Interviewer: The target is a DUF3168 domain-containing protein from an unclassified Rathayibacter: MAELLAEPDLVDGLIDWLPERLEQNGAKATVSGRVEDAPHVRIVDTGGTDTRDGVLVGQQITLECFGRTLTESSRLMRVSSALIRSLVGEDYLPGVIVYRVGSLGGGANSADQVTKRNRYTRTLVVDTRLTAL

The starting nanobody, numbered sequentially along its chain, is: QVQLQESGGGVVGPGGSLRLACAFSGRTESVFALAWFRQTPGEERDFVAAINWSYGYTSYGDFVEGRFTITRDNAKNTVNLQMNFLKPEDTADYYCAALLDDDEDGEYKYWGQGTQVTVSS

Computed backbone of the complex, before any changes:
């Protein structure tokens, strides 16, 4: 059977990697794919995955940053974004090489309508490469 | 190095529709994303929608609630915002903005002059 190629599990890698880095940068928070109590960063795959040149893949993720205050949520968003951008050209995530990170949406104050939580969101497109399954 | 020009604003009744367009020129090969923002006097700008230029991925502000659609035409270097079911609170100046591949802080730095949208009965 031919070798199958797929996008790397970027979100799971980020969920495992980001909490320690946030703490090291004075922005301690839990990180997962679910909405949780502040301080918390939710990372969600919010777009399809497209390939370029047969091996490069752009993956869209959204950061939802919940703070105990609006200021904390904004800081979580800015620090998380910067940490994710710092992956460019590095092998810090096992099995994932990040070639480029760019913001798709502006940092938006968007209170959760149901819970009234302090929230800032940012959507990133992250260029990686296909890997063997 | 990128120039942006909005068009399509106007006056419409509640529940109506408008289609905004943004043409961009200059370093078009360096564009990472195009976005729409809006602003009312005395308030901060609100993110409306964005589209990634290479992949076509889109993102919307929460208040959009499925009423707006951003699309692109790579051949014409244009981005459109179809706005449906317009409400009085959608009244604002709408700005097209661009983010280039080499803008490392992730902030939109190139802006058009804006186009006014007024929703009134």
């Amino acid at each position: 059977m031919a070798e199958l190629l797929a996008e790397p599990d970027l979100v799971d890698g980020l969920i495992d990697w980001l909490p320690e880095r946030l703490e090291q940068n004075g922005a301690k928070a839990t990180v997962s794919g679910r909405v949780e109590d502040a301080p918390h960063v939710r990372i969600v795959d919010t777009g399809g995955t497209d390939t370029r040149d047969g091996v490069l893949v752009g993956q869209q993720i959204t950061l939802e940053c919940f703070g105990r205050t609006l200021t904390e949520s904004s800081r979580l968003m800015r620090v998380s974004s910067a940490l994710i951008r710092s992956l460019v050209g590095e092998d810090y995530l096992p099995g994932v090489i990040v070639y480029r990170v760019g913001s798709l949406g502006g940092g938006a104050n968007s209170a959760d309508q149901v819970t009234k939580r302090n929230r800032y969101t940012r959507t990133l497109v992250v260029d990686t490469r296909l890997t063997a399954l | 190095q990128v120039q942006l020009q909005e068009s399509g604003g106007g006056v419409v009744g509640p529940g109506g529709s408008l289609r905004l367009a943004c043409a961009f020129s200059g370093r078009t090969e360096s564009v990472f994303a195009l976005a729409w923002f809006r602003q009312t006097p005395g308030e901060e700008r609100d993110f409306v929608a964005a589209i990634n230029w290479s992949y076509g991925y889109t993102s919307y502000g929460d208040f959009v609630e499925g009423r707006f659609t951003i699309t692109r035409d790579n051949a014409k270097n244009t981005v459109n915002l179809q706005m449906n079911f317009l409400k009085p609170e959608d009244t604002a100046d709408y700005y097209c903005a661009a983010l280039l591949d080499d803008d490392e802080d992730g902030e939109y730095k190139y802006w058009g002059q804006g186009t006014q949208v007024t929703v009134s009965s």

Designer: Every structure and every verdict on binding here comes from computation, not measurement.

Interviewer: What comes of the first round, with p.Ala50Tyr, p.Tyr55Gln and p.Glu107Gln in the nanobody?

Designer: The set is predicted to be very harmful, so the starting design remains the template. In CDR2, Ala50 rests against target Leu104, while Tyr55 lies across the target's Asp50, Arg52, Gly58 and Val125 and hydrogen-bonds to its Asp127. Glu107, in CDR3, forms a salt bridge with target Arg122. The variant has no reliable placement, and any of these changes could be responsible.

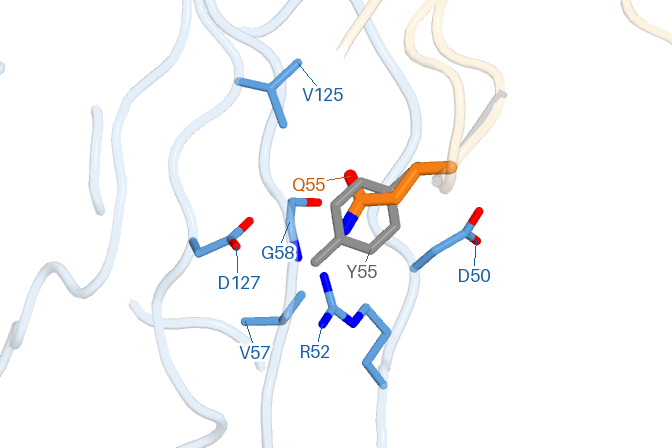
The p.Tyr55Gln change, overlaid on the template's pose near target Asp50, Arg52, Val125 and Asp127, with the old side chain gray, the new one orange and the target blue. In every panel, a dashed line is a polar contact in that particular model; some don't hold up in repeat predictions, and the text doesn't count them.

Interviewer: And p.Phe32Lys, p.Tyr55Trp and p.Tyr108Val?

Designer: These are predicted to be strongly harmful, and are dropped. Phe32, in CDR1, covers target Gly102 and Val125, and Tyr108, in CDR3, hydrogen-bonds to the backbone of target Leu104. No trustworthy complex emerges. Lysine brings charge to a nonpolar contact, and both tyrosine hydroxyls disappear, but their effects can't be separated.

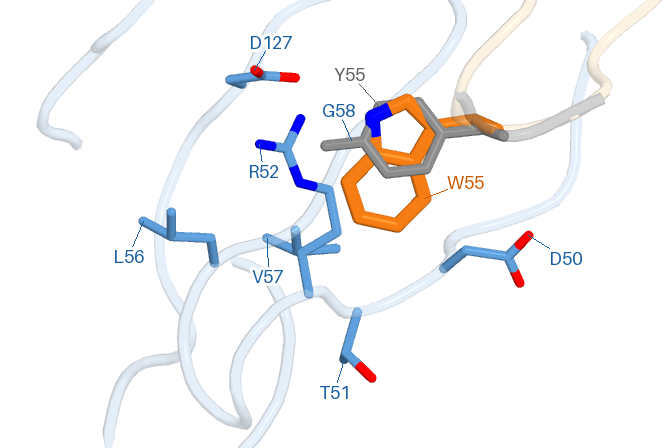
The p.Tyr55Trp change, overlaid on the template's pose near target Asp50, Arg52 and Asp127.

Interviewer: What about p.Tyr55Asn with p.Asp105Ala?

Designer: The pair is predicted to be very harmful, and the template stands. Asp105, in CDR3, only grazes target Arg85, so I suspect the loss of Tyr55's broad ring matters more. With the binding mode unresolved, that is only an inference.

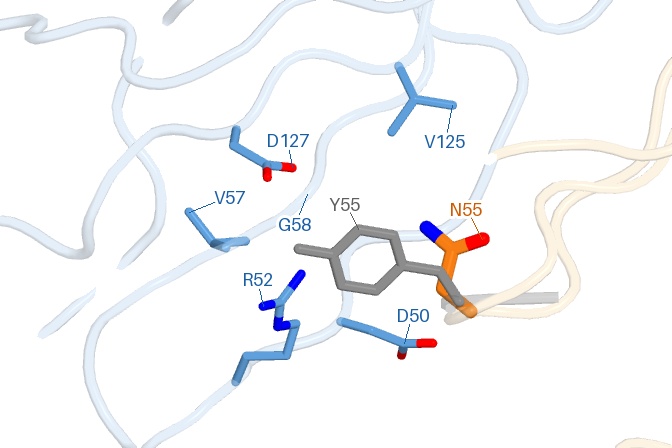
The p.Tyr55Asn change, overlaid on the template's pose near target Asp50, Gly58 and Asp127.

Interviewer: How do p.Gly106Lys and p.Tyr108Met fare?

Designer: They are predicted to be harmful, so neither stays. Gly106, in CDR3, brushes target Arg85 and Ser103. Lysine there might be repelled by the arginine, and methionine cannot reproduce Tyr108's hydroxyl bond. The model is too uncertain to show either effect.

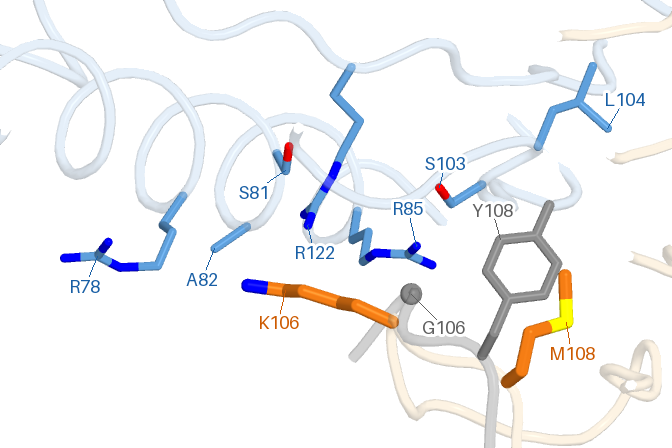
The p.Gly106Lys and p.Tyr108Met changes near target Arg85, Ser103, Leu104 and Arg122.

Interviewer: Next come p.Phe32Leu, p.Tyr55Phe and p.Asp101Asn.

Designer: Though conservative, the combination is predicted to be harmful and is set aside. It removes Phe32's ring, Tyr55's hydroxyl and the charge with which Asp101, in CDR3, pairs with target Arg100. No dependable pose remains to tell these losses apart.

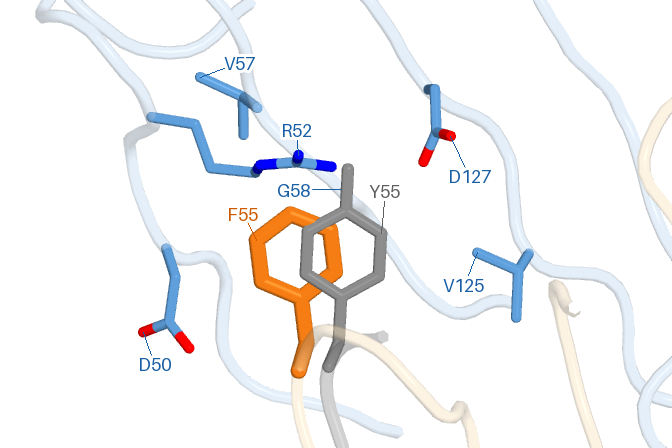
The p.Tyr55Phe change near target Asp50, Val125 and Asp127.

Interviewer: What does p.Phe32Gln do alone?

Designer: It is predicted to be harmful, so Phe32 stays. The variant's position on the target is uncertain. Glycine leaves a strand's surface open to a flat ring, so a polar amide probably covers target Gly102 and Val125 less well than phenylalanine.

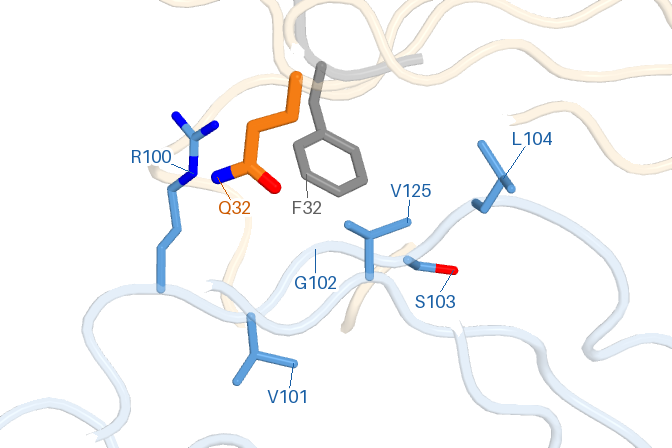
The p.Phe32Gln change near target Gly102 and Val125.

Interviewer: And p.Leu99Pro with p.Glu107Ile, both in CDR3?

Designer: This round is predicted to be harmless, but brings no gain and isn't kept. Leu99's contact with target Ser103 and Glu107's bridge to target Arg122 vanish, as do the bridges from binder Asp62 and Asp101 to target Arg119 and Arg100. However, binder Asp105 now pairs with target Arg85 and Arg122, and Tyr108 bonds to the backbone of target Gly105, which may compensate.

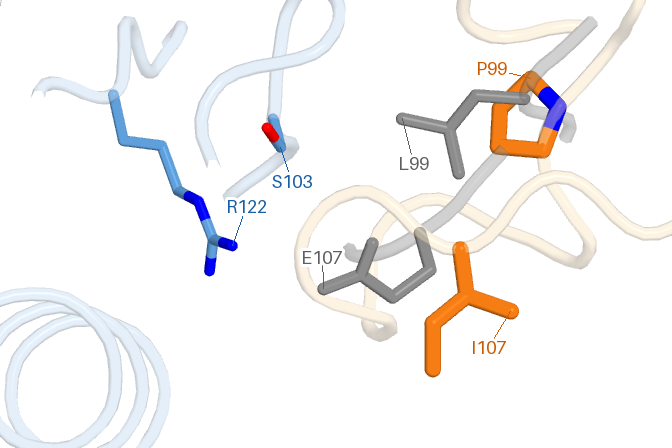
The p.Leu99Pro and p.Glu107Ile changes near target Ser103 and Arg122.

Interviewer: What follows from p.Tyr55Glu, p.Leu99Ile and p.Tyr108Lys?

Designer: Together they are predicted to be severely harmful, and the template is unchanged. Glutamate would replace Tyr55's ring with a negative charge beside target Asp50 and Asp127. That could be repulsive, but the model finds no convincing fit, and the contacts of Leu99 and Tyr108 are also at stake.

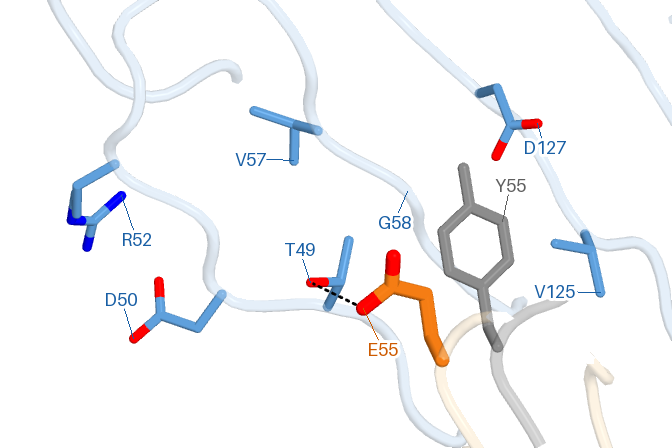
The p.Tyr55Glu change near target Asp50, Arg52 and Asp127.

Interviewer: How about p.Asn52Phe, in CDR2?

Designer: By itself it is predicted to be very harmful, so it is discarded. Asn52 sits against target Val125, which binder Phe32 and Tyr55 also touch. The variant cannot be placed reliably; perhaps another ring overcrowds that spot or distorts the loop.

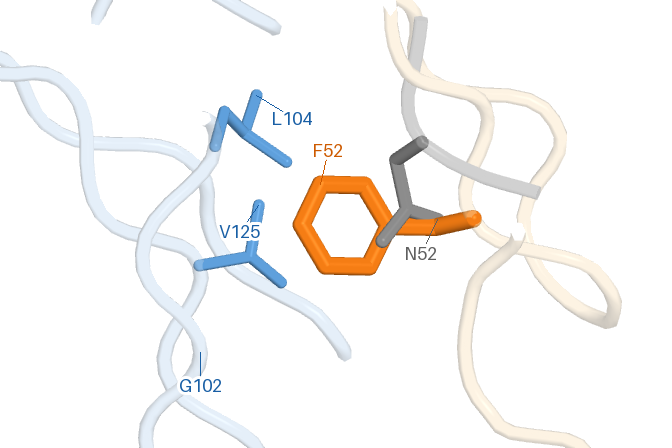
The p.Asn52Phe change near target Gly102, Leu104 and Val125.

Interviewer: And nearby, p.Ser54Thr?

Designer: That is predicted to be harmless, with too little difference to replace the template. Ser54 hardly reaches target Arg52, whereas threonine leans on it and hydrogen-bonds to target Arg100. Those added contacts bring no evident benefit here.

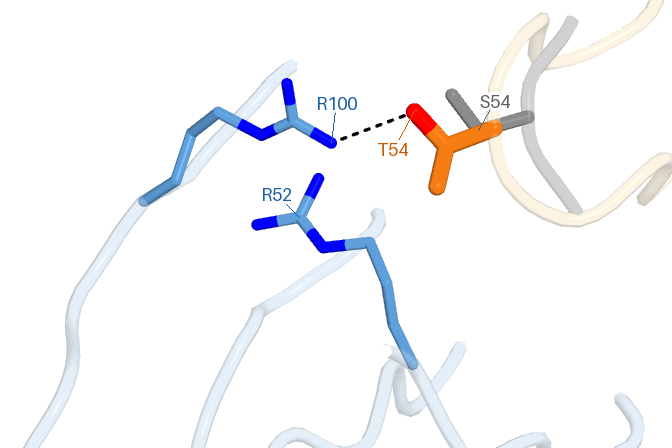
The p.Ser54Thr change near target Arg52 and Arg100.

Interviewer: What happens with p.Tyr55Leu alone?

Designer: Leucine is predicted to be harmful, and Tyr55 stays. The pose becomes doubtful, and this time position 55 alone is responsible. Leucine is hydrophobic, but it can neither offer a flat face to target Gly58 and its neighbours nor hydrogen-bond to target Asp127, which plausibly explains the decline.

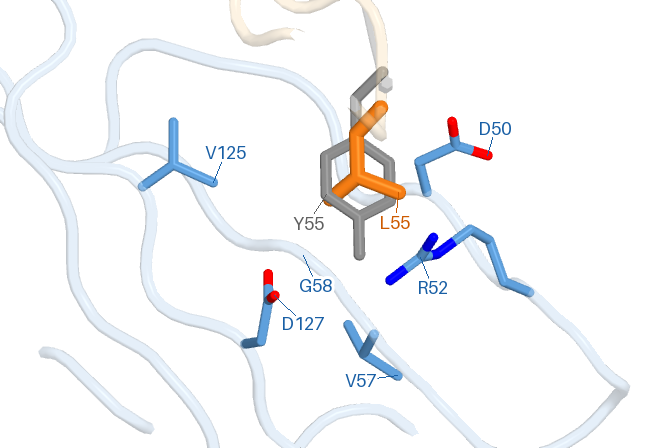
The p.Tyr55Leu change near target Gly58, Val125 and Asp127.

Interviewer: What about p.Leu99Phe?

Designer: It is predicted to be helpful, and this variant becomes the template. Both side chains lie against target Ser103, so the contacts alone don't explain the gain. The broader ring may cover that strand more snugly.

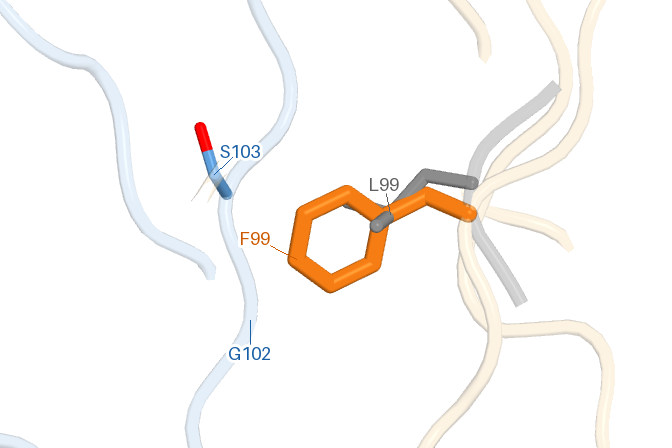
The p.Leu99Phe change near target Gly102 and Ser103.

Interviewer: On that template, what do p.Ala33Ser and p.Ser54Thr do?

Designer: The pair is predicted to be helpful, and both are carried forward. Ala33, in CDR1, only skims target Ser103 and Leu104, whereas serine's hydroxyl bonds to the Ser103 backbone. Thr54 again bonds to target Arg100, and binder Tyr108 shifts its backbone partner from target Leu104 to Gly105. Threonine's earlier neutrality points toward Ser33, but the template differed then, so the credit stays shared.

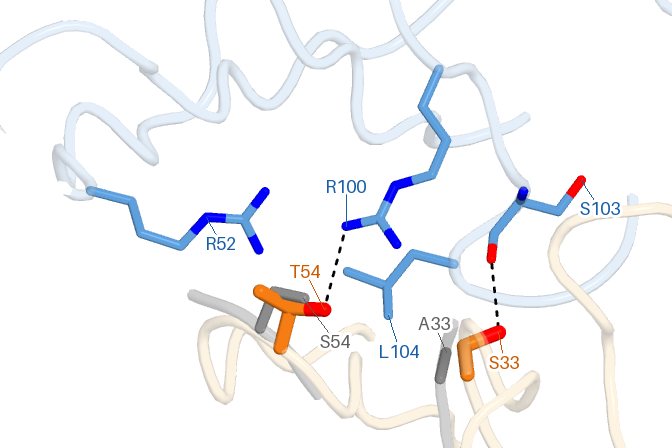
The p.Ala33Ser and p.Ser54Thr changes near target Arg52, Arg100, Ser103 and Leu104.

Interviewer: Then p.Asn52Asp, p.Tyr57Phe and p.Lys109His?

Designer: This set is predicted to be helpful too, giving a new template. Asp52 settles against target Val125, which asparagine only grazes in the preceding template. In CDR2, Phe57 gives up tyrosine's hydrogen bonds to the backbone of target Thr49, Asp50 and Gly58, yet rests on those residues and on Gly48, Gln60 and Val125. The ring thus seems more important than the hydroxyl.

Position 109, in CDR3, makes no lasting contact either way. Elsewhere, binder Thr54 meets target Arg52, and the backbone of binder Glu104 and Asp105 bonds to target Arg85. No single change can claim the gain.

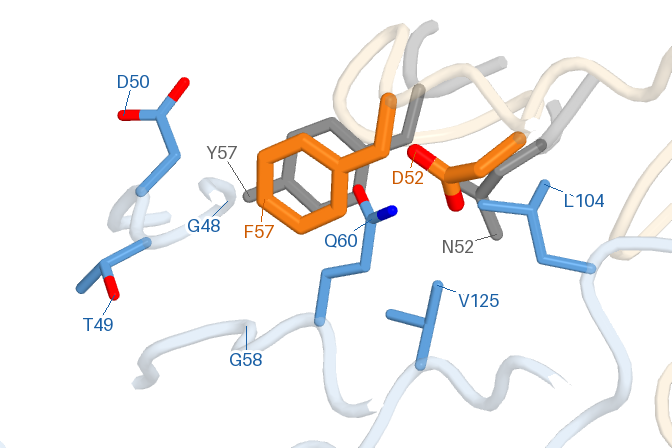
The p.Asn52Asp and p.Tyr57Phe changes near target Gly48, Asp50, Gly58, Gln60 and Val125.

Interviewer: How does p.Asp101Glu compare?

Designer: It is predicted to be harmless, and the template keeps aspartate. Either acid forms the salt bridge with target Arg100, whose flexible side chain probably accommodates the extra length.

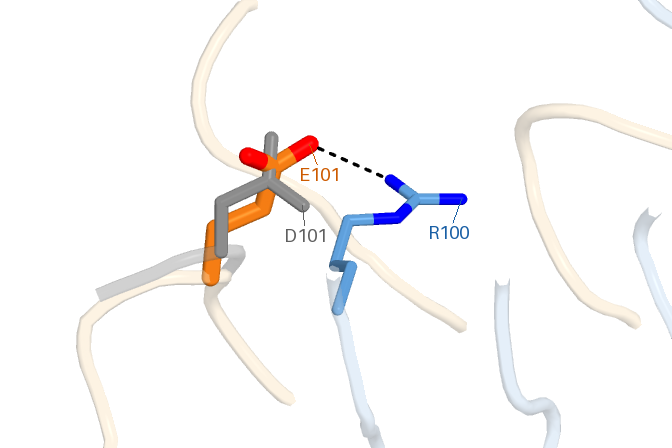
The p.Asp101Glu change near target Arg100.

Interviewer: And p.Ala50Val with p.Asp101Asn?

Designer: These are predicted to be highly harmful, and neither is adopted. No credible binding mode appears. Valine may crowd target Leu104 where alanine fits, while asparagine loses the charge that pairs with target Arg100. Either could contribute.

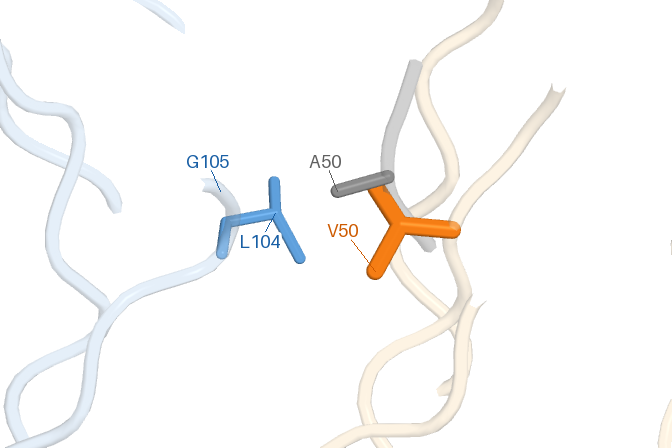
The p.Ala50Val change near target Leu104 and Gly105.

Interviewer: What about p.Asp52Tyr with p.Tyr55Lys?

Designer: The pair is predicted to be very harmful, so the template holds. Tyr52 touches target Val125 and bonds to target Arg100, but Lys55 meets only target Arg52, abandoning tyrosine's packing and its bonds to target Asp127 and the Gly58 backbone. Binder Thr54 loses both arginines, and Phe57 loses target Gln60. A ring at 52 apparently cannot stand in for the one at 55.

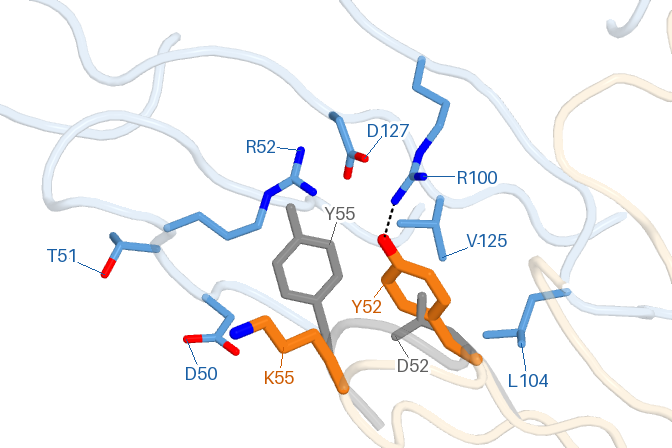
The p.Asp52Tyr and p.Tyr55Lys changes near target Arg52, Arg100, Val125 and Asp127.

Interviewer: Which design comes out best overall?

Designer: The template carrying p.Ala33Ser, p.Asn52Asp, p.Ser54Thr, p.Tyr57Phe, p.Leu99Phe and p.Lys109His. It is predicted to bind far better than the start, with a confidently modelled interface. Its sequence is: QVQLQESGGGVVGPGGSLRLACAFSGRTESVFSLAWFRQTPGEERDFVAAIDWTYGFTSYGDFVEGRFTITRDNAKNTVNLQMNFLKPEDTADYYCAAFLDDDEDGEYHYWGQGTQVTVSS

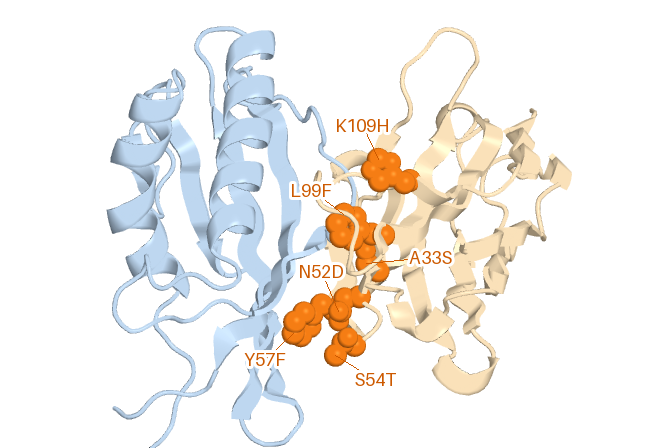
The final complex, with the target pale blue, the binder pale orange and side chains that differ from the start as orange spheres.

Interviewer: So what does this target want from a binder?

Designer: The predictions favor aromatic rings over its glycine-rich strands: binder Phe32 on target Gly102 and Val125, Phe57 on Gly48 and Gly58, Phe99 on Gly102 and Ser103, and Tyr55 with its hydroxyl reaching Asp127. Every variant lacking Tyr55 or Phe32 fares worse, though most carry other changes.

Around those rings, the favored design uses hydroxyls, with binder Ser33 and Tyr108 bonding to the target backbone and Thr54 to target Arg100. Acids at binder 62, 101 and 107 meet target Arg119, Arg100 and Arg122, although these bridges seem able to give way to others. The predictions argue against a bulky ring at binder 52 and, less certainly, against enlarging Ala50 or replacing Tyr108.